Scientist: The target is a UPF0033 domain-containing protein from Pseudomonadota, with this sequence: MSDNEQDISVIGSSCPVPLIKLSQAVAEMAQGETLTITGDDPIFEVGVRDFCEANGHEILDVKVHAGGRIEIHIKV

The starting nanobody, numbered sequentially like the target, is: QVQLVESGGGLVQPGGSLRLSCAASGSKSLFLDMGWYRQAPGEQRESVASMDFARRTNYADSVKGRFTISRDNAKNTVALQMNSLKPEDTAVYYCHAEVLERGELIDYWGQGTQVTVSS

Structure prediction before any mutation:
Amino acid sequence: MSDNEQDISVIGSSCPVPLIKLSQAVAEMAQGETLTITGDDPIFEVGVRDFCEANGHEILDVKVHAGGRIEIHIKV
Amino acid sequence: QVQLVESGGGLVQPGGSLRLSCAASGSKSLFLDMGWYRQAPGEQRESVASMDFARRTNYADSVKGRFTISRDNAKNTVALQMNSLKPEDTAVYYCHAEVLERGELIDYWGQGTQVTVSS
Repeated sequence: MSDNEQDISVIGSSCPVPLIKLSQAVAEMAQGETLTITGDDPIFEVGVRDFCEANGHEILDVKVHAGGRIEIHIKV
Repeated sequence: QVQLVESGGGLVQPGGSLRLSCAASGSKSLFLDMGWYRQAPGEQRESVASMDFARRTNYADSVKGRFTISRDNAKNTVALQMNSLKPEDTAVYYCHAEVLERGELIDYWGQGTQVTVSS
């Protein structure tokens, strides 16, 4: 698996799909690796924050874009 | 491991009310779906009510308007308010949760709590 920073888009997907995809990606990553996930579901940021809290991951940055898109940078 | 613990069952007269509660314990996990199933003797277990992470609800037709599910995501608890109870609601009620663990959806079940509606 390439282990430069991963970049995942879940734009157009709604709960629970963004969280399932995030969890699948994280399951293949080593501690300390990073990824970026972008989504536009109304509860996307809340869901990602809850996921990270439950699993002990760190949110490094959150960027808000047009059209309700939110980009979240995570360290596993 | 997640453990689900139900409470609030019992004996009640027709037309009465009960509130079931279920608490998840054991670990911090992301709960995608939580809800209630019931099983009467000789019958298959059936879905009663559920609520997903986005707070979308589903109810069995037989309980719509009488039962209300609520959920506290911070405490990982789910409750079922049961009003206007009928003898047909007599069953063992099971808490159910669908939990996202390491990229997989894992189902957990409580041990069940008896609800008996009888004059």

Every structure and binding outcome here comes from computation rather than experiment.

Say whether A54F, in the binder's CDR2, is predicted to raise binding.

Colleague: It isn't; predicted binding falls. The binder's Ala54 rests against Ile43 in a target loop, and with phenylalanine there the complex can't be modelled reliably. A rigid ring may be too bulky for that spot. The starting design remains the incumbent.

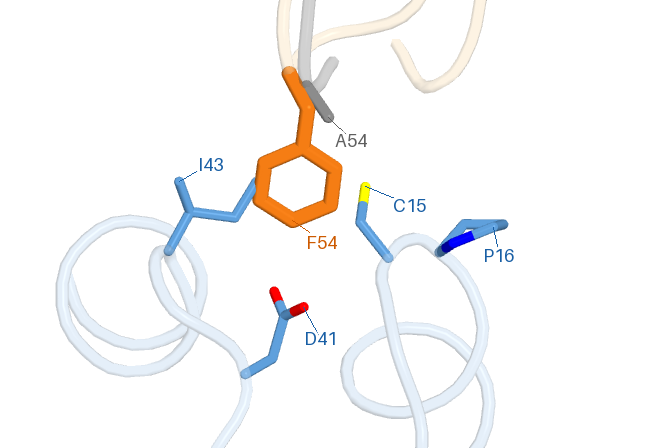
A54F laid onto the earlier pose, with the old side chain gray, the new one orange, and target Cys15, Pro16, Asp41 and Ile43 blue. These views use one predicted model apiece and draw its polar contacts as dashes; only those that persist from model to model count as bonds in the text.

Scientist: Which direction does predicted affinity move with A54Y?

Colleague: Downward, so alanine stays. Its small contact with the target's Ile43 again gives way to an uncertain pose. Tyrosine adds a hydroxyl that could form hydrogen bonds, but the ring presumably poses the same problem of fit.

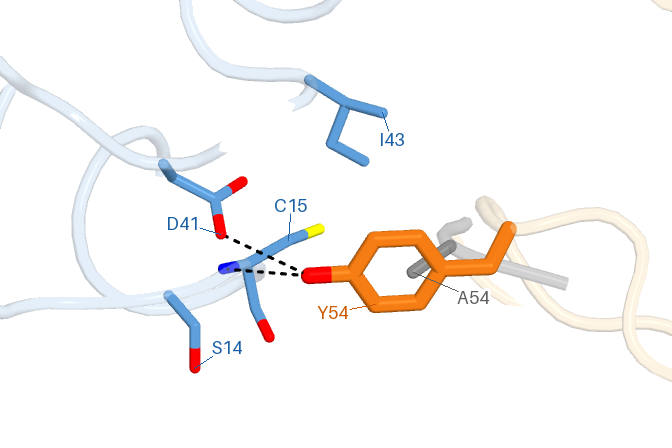
A54Y with target Ser14, Cys15, Asp41 and Ile43.

Scientist: Does F53H, next door in CDR2, reduce the modelled affinity?

Colleague: No, it leaves it about as is. The binder's Phe53 lies against the target's Cys15, Leu19, Ile43, Gly47 and Asp50, which the smaller, more polar histidine only grazes. The binder's Arg56 also loses its hydrogen bond to the Cys15 backbone. Its Leu100 gains contact with the target's Phe51, which may compensate. The incumbent keeps phenylalanine.

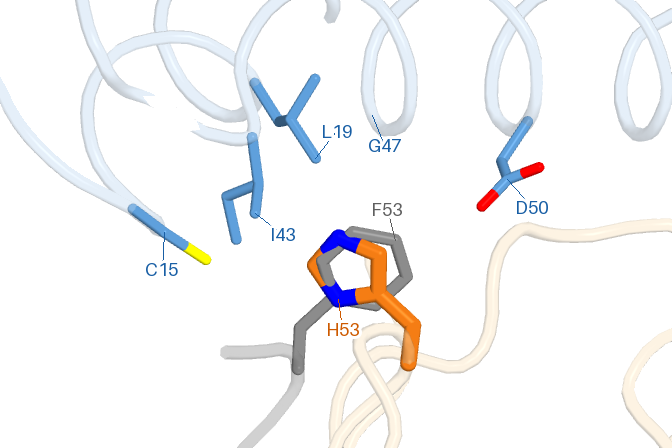
F53H with target Cys15, Leu19, Ile43, Gly47 and Asp50.

Scientist: What verdict would you give E104G, in the binder's CDR3?

Colleague: Unfavourable; predicted binding goes down, and the replacement is dropped. Glu104 has no lasting contact with the target, yet the glycine variant has no dependable pose. Contacts don't explain this, though glycine could make the loop too flexible.

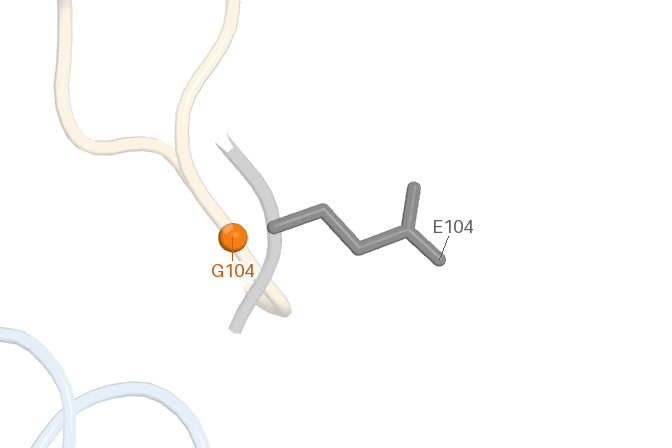
E104G, with no target residue close enough to draw.

Scientist: Assume L32E is introduced in the binder's CDR1. Is binding predicted to drop?

Colleague: Yes, it is. Leu32 brushes Pro16, Leu19 and Ile20 on a target helix, and with glutamate the binder finds no convincing placement. Those neighbours are nonpolar, so a carboxylate would probably give up water with nothing to pair with. Leucine stays.

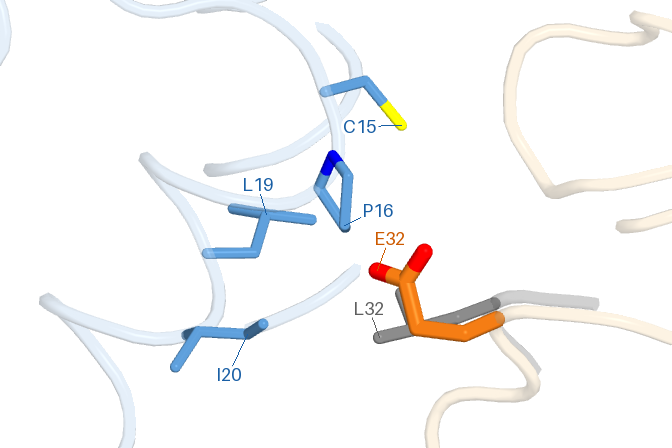
L32E with target Cys15, Pro16, Leu19 and Ile20.

Scientist: Summarise the binding consequence of S29W+L32W+F53Q+L100S, which spans all three CDRs.

Colleague: Greatly reduced predicted binding, so the incumbent stands. Beforehand, the binder's Ser29 skims the target's Ala54, and Leu32 skims Pro16, Leu19 and Ile20. Phe53 covers the patch around the target's Ile43, while Leu100 meets its Leu19, Ile20 and Ser23. The variant has no credible pose. It adds bulk in CDR1 and turns hydrophobic contacts polar, but no single replacement can be blamed.

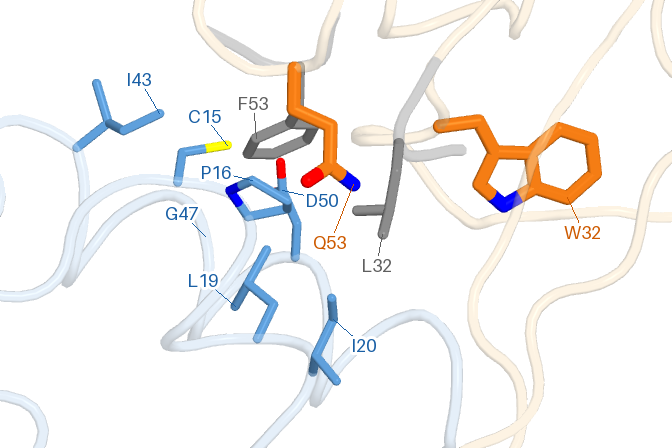
F53Q and L32W laid onto the earlier pose, with target Cys15, Pro16, Leu19, Ile20, Ile43, Gly47 and Asp50.

Scientist: Say whether A54M in the binder is expected to raise binding.

Colleague: It isn't; predicted binding is roughly flat. Methionine keeps alanine's contact with the target's Ile43 and adds Cys15, perhaps because it can bend where a ring cannot. The pose shifts, and the binder's Lys28 meets the target's Val26 and forms hydrogen bonds with Met29 and Asn55. Against that, the binder's Phe53 leaves Asp50, Leu100 leaves Leu19, and Arg56 loses its bond to Cys15. The changes seem to cancel, and alanine is retained.

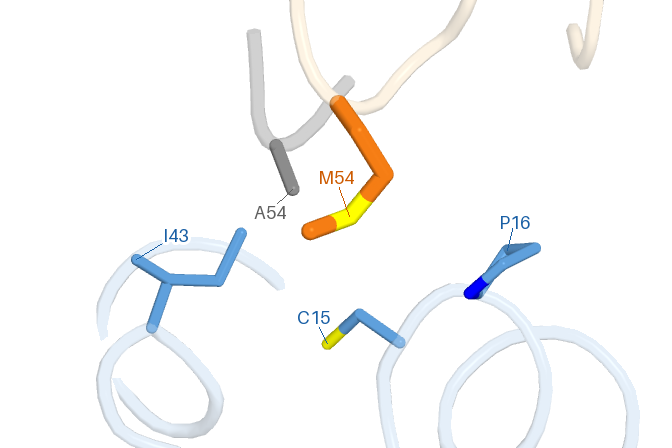
A54M with target Cys15, Pro16 and Ile43.

Scientist: Which way does computed affinity move with L100F, in CDR3?

Colleague: Upward, making this the new incumbent. Leucine contacts the target's Leu19, Ile20 and Ser23, whereas phenylalanine sits further along that helix, on Ile20 and Gln24. The binder shifts, so its Leu30 picks up Ile20 and Ser23, and its Ser29 backbone forms a hydrogen bond with the target's Asn55. That apparently outweighs the binder's Phe53 leaving Asp50, Leu105 leaving Ile20, and Gly103 losing its backbone bond to Ser23. The gain may owe as much to the new seating as to the ring's broad hydrophobic face.

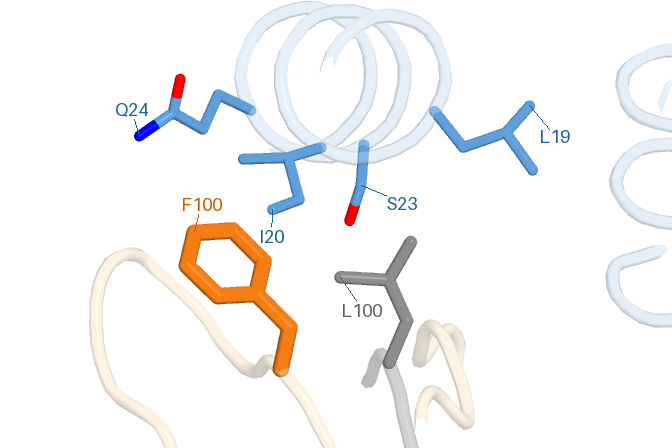
L100F with target Leu19, Ile20, Ser23 and Gln24.

Scientist: Does A54W reduce this incumbent's predicted affinity?

Colleague: Yes, sharply, and it is discarded. In the shifted pose the binder's Ala54 touches the target's Cys15, and tryptophan leaves the docking unresolved. Every aromatic tried here fares badly while methionine is tolerated, which suggests that rigid bulk is the obstacle.

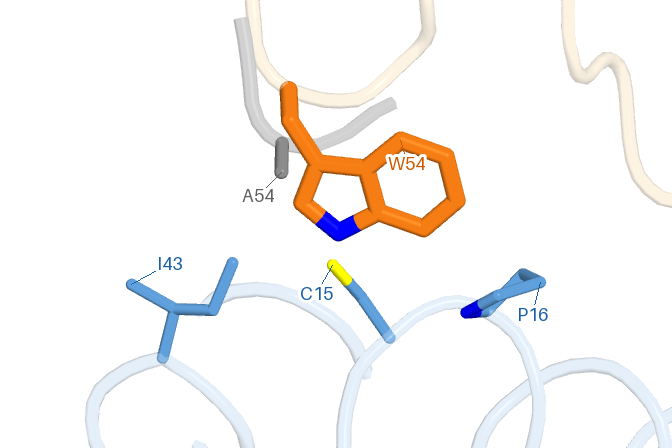
A54W with target Cys15, Pro16 and Ile43.

Scientist: What is your verdict on L32F, in CDR1?

Colleague: Very unfavourable; predicted binding goes far down. The binder's Leu32 now nestles against the target's Pro16 and Ile20, and no trustworthy pose emerges with phenylalanine. Both side chains are hydrophobic, so the likelier trouble is room for a ring in this particular seating. Leucine stays.

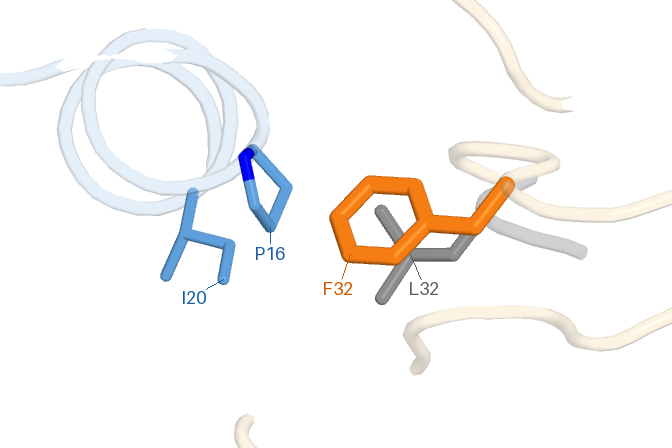
L32F with target Pro16 and Ile20.

Scientist: Suppose E101I goes into CDR3. Is binding predicted to drop?

Colleague: No, it's predicted to rise, and the variant becomes the incumbent. Neither glutamate nor isoleucine holds a contact with the target, but the binder's neighbouring Phe100 gains one with the target's Ser23. The effect looks indirect: a branched, uncharged residue might steady the loop or ease repulsion from this acidic target.

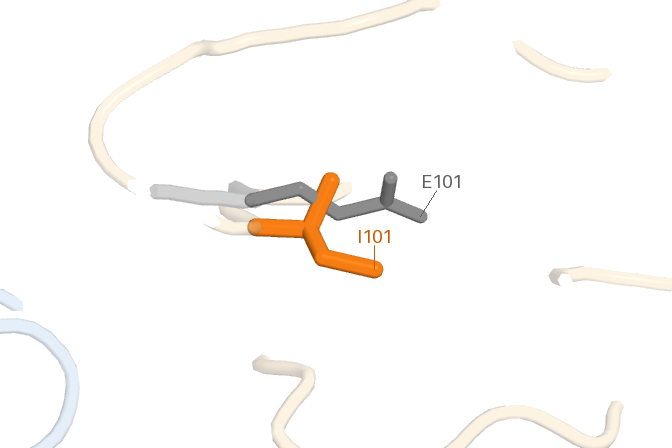
E101I, with no target residue near enough to draw.

Scientist: Summarise what L30W, in CDR1, does for binding.

Colleague: Much weaker predicted binding, so it isn't adopted. The binder's Leu30 fits among the target's Leu19, Ile20, Ser23 and Phe51, on helical surface that is mostly hydrophobic. With tryptophan the placement becomes uncertain. Its large ring may lack space in this arrangement, where the binder's Phe100 also occupies Ile20 and Ser23.

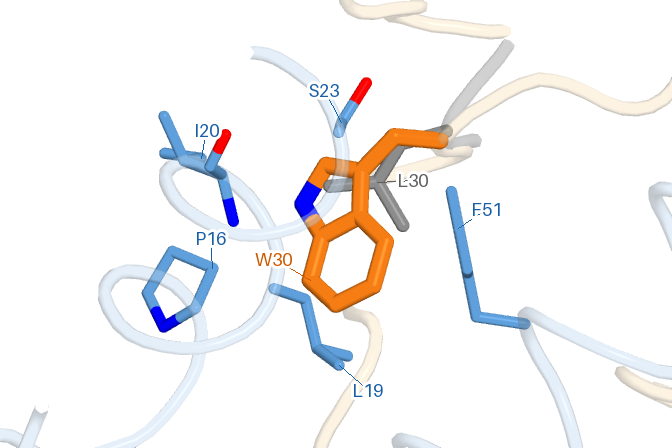
L30W laid onto the earlier pose, with target Pro16, Leu19, Ile20, Ser23 and Phe51.

Scientist: Say whether K28I, also in CDR1, raises modelled binding.

Colleague: It doesn't; the prediction falls steeply, and lysine stays. The binder's Lys28 forms a hydrogen bond to the backbone of the target's Met29, and its own backbone bonds to Asn55. Isoleucine merely leans on Asn55, and a contact gained between the binder's Leu32 and the target's Pro16 doesn't make up the difference. This pose may rely on those bonds, or a branched side chain may suit the loop poorly.

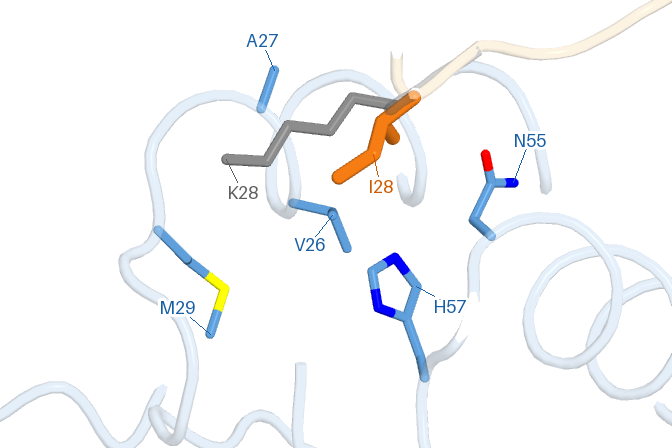
K28I with target Val26, Ala27, Met29, Asn55 and His57.

Scientist: Where does predicted affinity go with K28G+L30W+D33T+F100L, across CDR1 and CDR3?

Colleague: Upward, giving a new incumbent with a shifted pose. The binder's Trp30 keeps leucine's contacts with the target's Leu19 and Phe51, gives up Ile20 and Ser23, and both touches and hydrogen-bonds to Asp50. Tryptophan suits such a border, having a hydrophobic face and a ring NH. The restored Leu100 keeps Ile20 and Ser23, trading Gln24 for Leu19 and Phe51. Gly28 lacks lysine's hydrogen bonds and only grazes Asn55, while position 33 makes no steady contact as aspartate or threonine.

Elsewhere, the binder's Leu32 gains Pro16, and Phe53 exchanges Leu19 for Ile43 and Val46. Its Ala54 leaves Cys15, and its Asn73 leaves Asp50. Since L30W alone is predicted to do badly, the smaller residue at 100 or a more flexible CDR1 may make room for it, but no replacement can be credited separately.

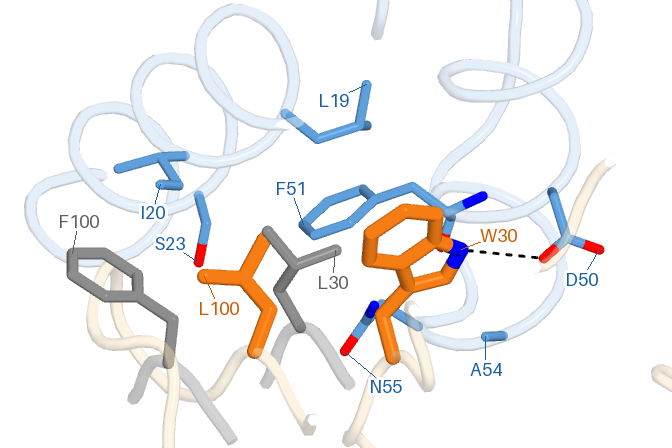
L30W and F100L with target Leu19, Ile20, Ser23, Asp50, Phe51, Ala54 and Asn55.

Scientist: Does G28D+R56Q+L100D+G103D, touching every CDR, reduce the expected affinity?

Colleague: Yes, predicted affinity drops heavily, and the incumbent holds. The binder's Gly28 only skims the target's Asn55, as Arg56 does Cys15 and Ile43. Leu100, though, sits on Leu19, Ile20, Ser23 and Phe51, and the Gly103 backbone bonds to Ser23. The variant has no reliable pose. Putting aspartate on a hydrophobic patch is a plausible cause, as is adding negative charge against an acidic target, but this trial can't separate them.

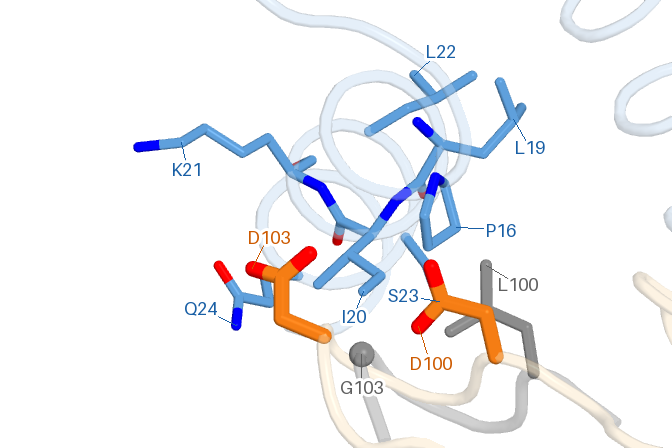
L100D and G103D laid onto the earlier pose, with target Pro16, Leu19, Ile20, Lys21, Leu22, Ser23 and Gln24.

Scientist: What verdict would you give L32F on the present incumbent?

Colleague: Neutral; predicted binding is about flat, so leucine remains. Either side chain at binder position 32 rests on the target's Pro16, and the binder's Gly103 gains a backbone hydrogen bond to Gln24. The earlier steep loss comes in a pose where Leu32 also meets Ile20, so the present seating may leave more room for a ring.

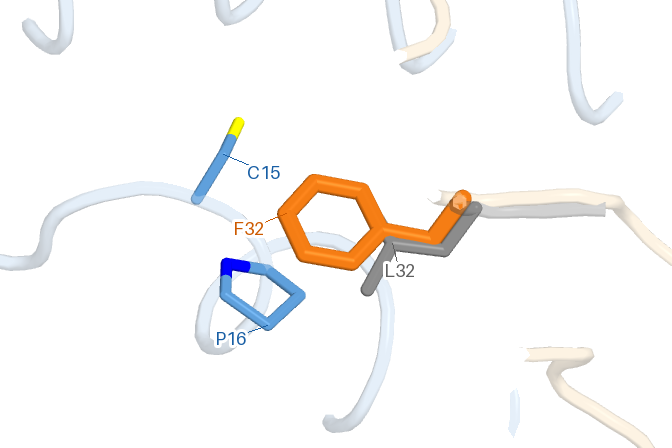
L32F with target Cys15 and Pro16.

Scientist: Which design comes out best overall?

Colleague: The one carrying K28G+L30W+D33T+E101I relative to the start, with leucine back at 100. Its predicted binding is far better than the starting design's, although the modelled interface is only moderately confident. Its sequence is: QVQLVESGGGLVQPGGSLRLSCAASGSGSWFLTMGWYRQAPGEQRESVASMDFARRTNYADSVKGRFTISRDNAKNTVALQMNSLKPEDTAVYYCHAEVLIRGELIDYWGQGTQVTVSS

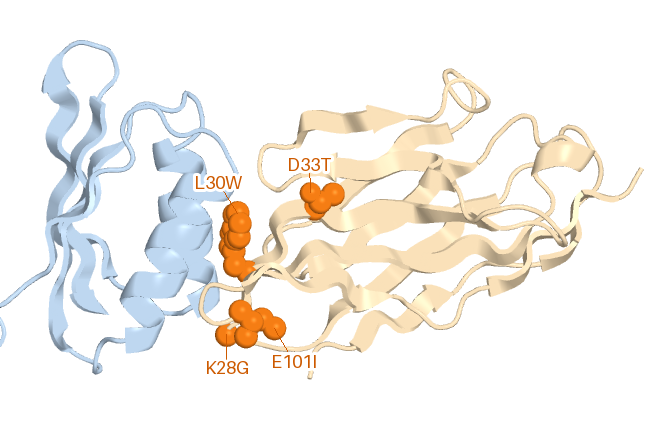
The whole final complex, with the target pale blue, the binder pale orange, and side chains that differ from the start as orange spheres.

Scientist: What does this target want from a binder?

Colleague: The predictions favour hydrophobic cover over the target's helical Leu19, Ile20 and Phe51, with hydrogen bonds at the edges. Binder position 100 suits a hydrophobic residue, leucine in the best design. Trp30 shares that patch and bonds to the target's Asp50, but is favoured only with its accompanying replacements. The binder's Phe53 covers Cys15, Ile43, Val46 and Gly47, though histidine does about as well in the starting design.

Around these, the predictions favour a small or flexible residue at binder position 54 beside Ile43, a nonpolar one at 32 against Pro16, and isoleucine over glutamate at 101. The binder's Arg102 rests on the target's Ala27, and its Gly103 backbone bonds to Ser23.

They disfavour aromatics at binder position 54, glutamate at 32, isoleucine at 28, glycine at 104, and combinations that make 100 polar or charged. Large rings at 30 and 32 depend on how the binder sits, so each needs judging together with its neighbours.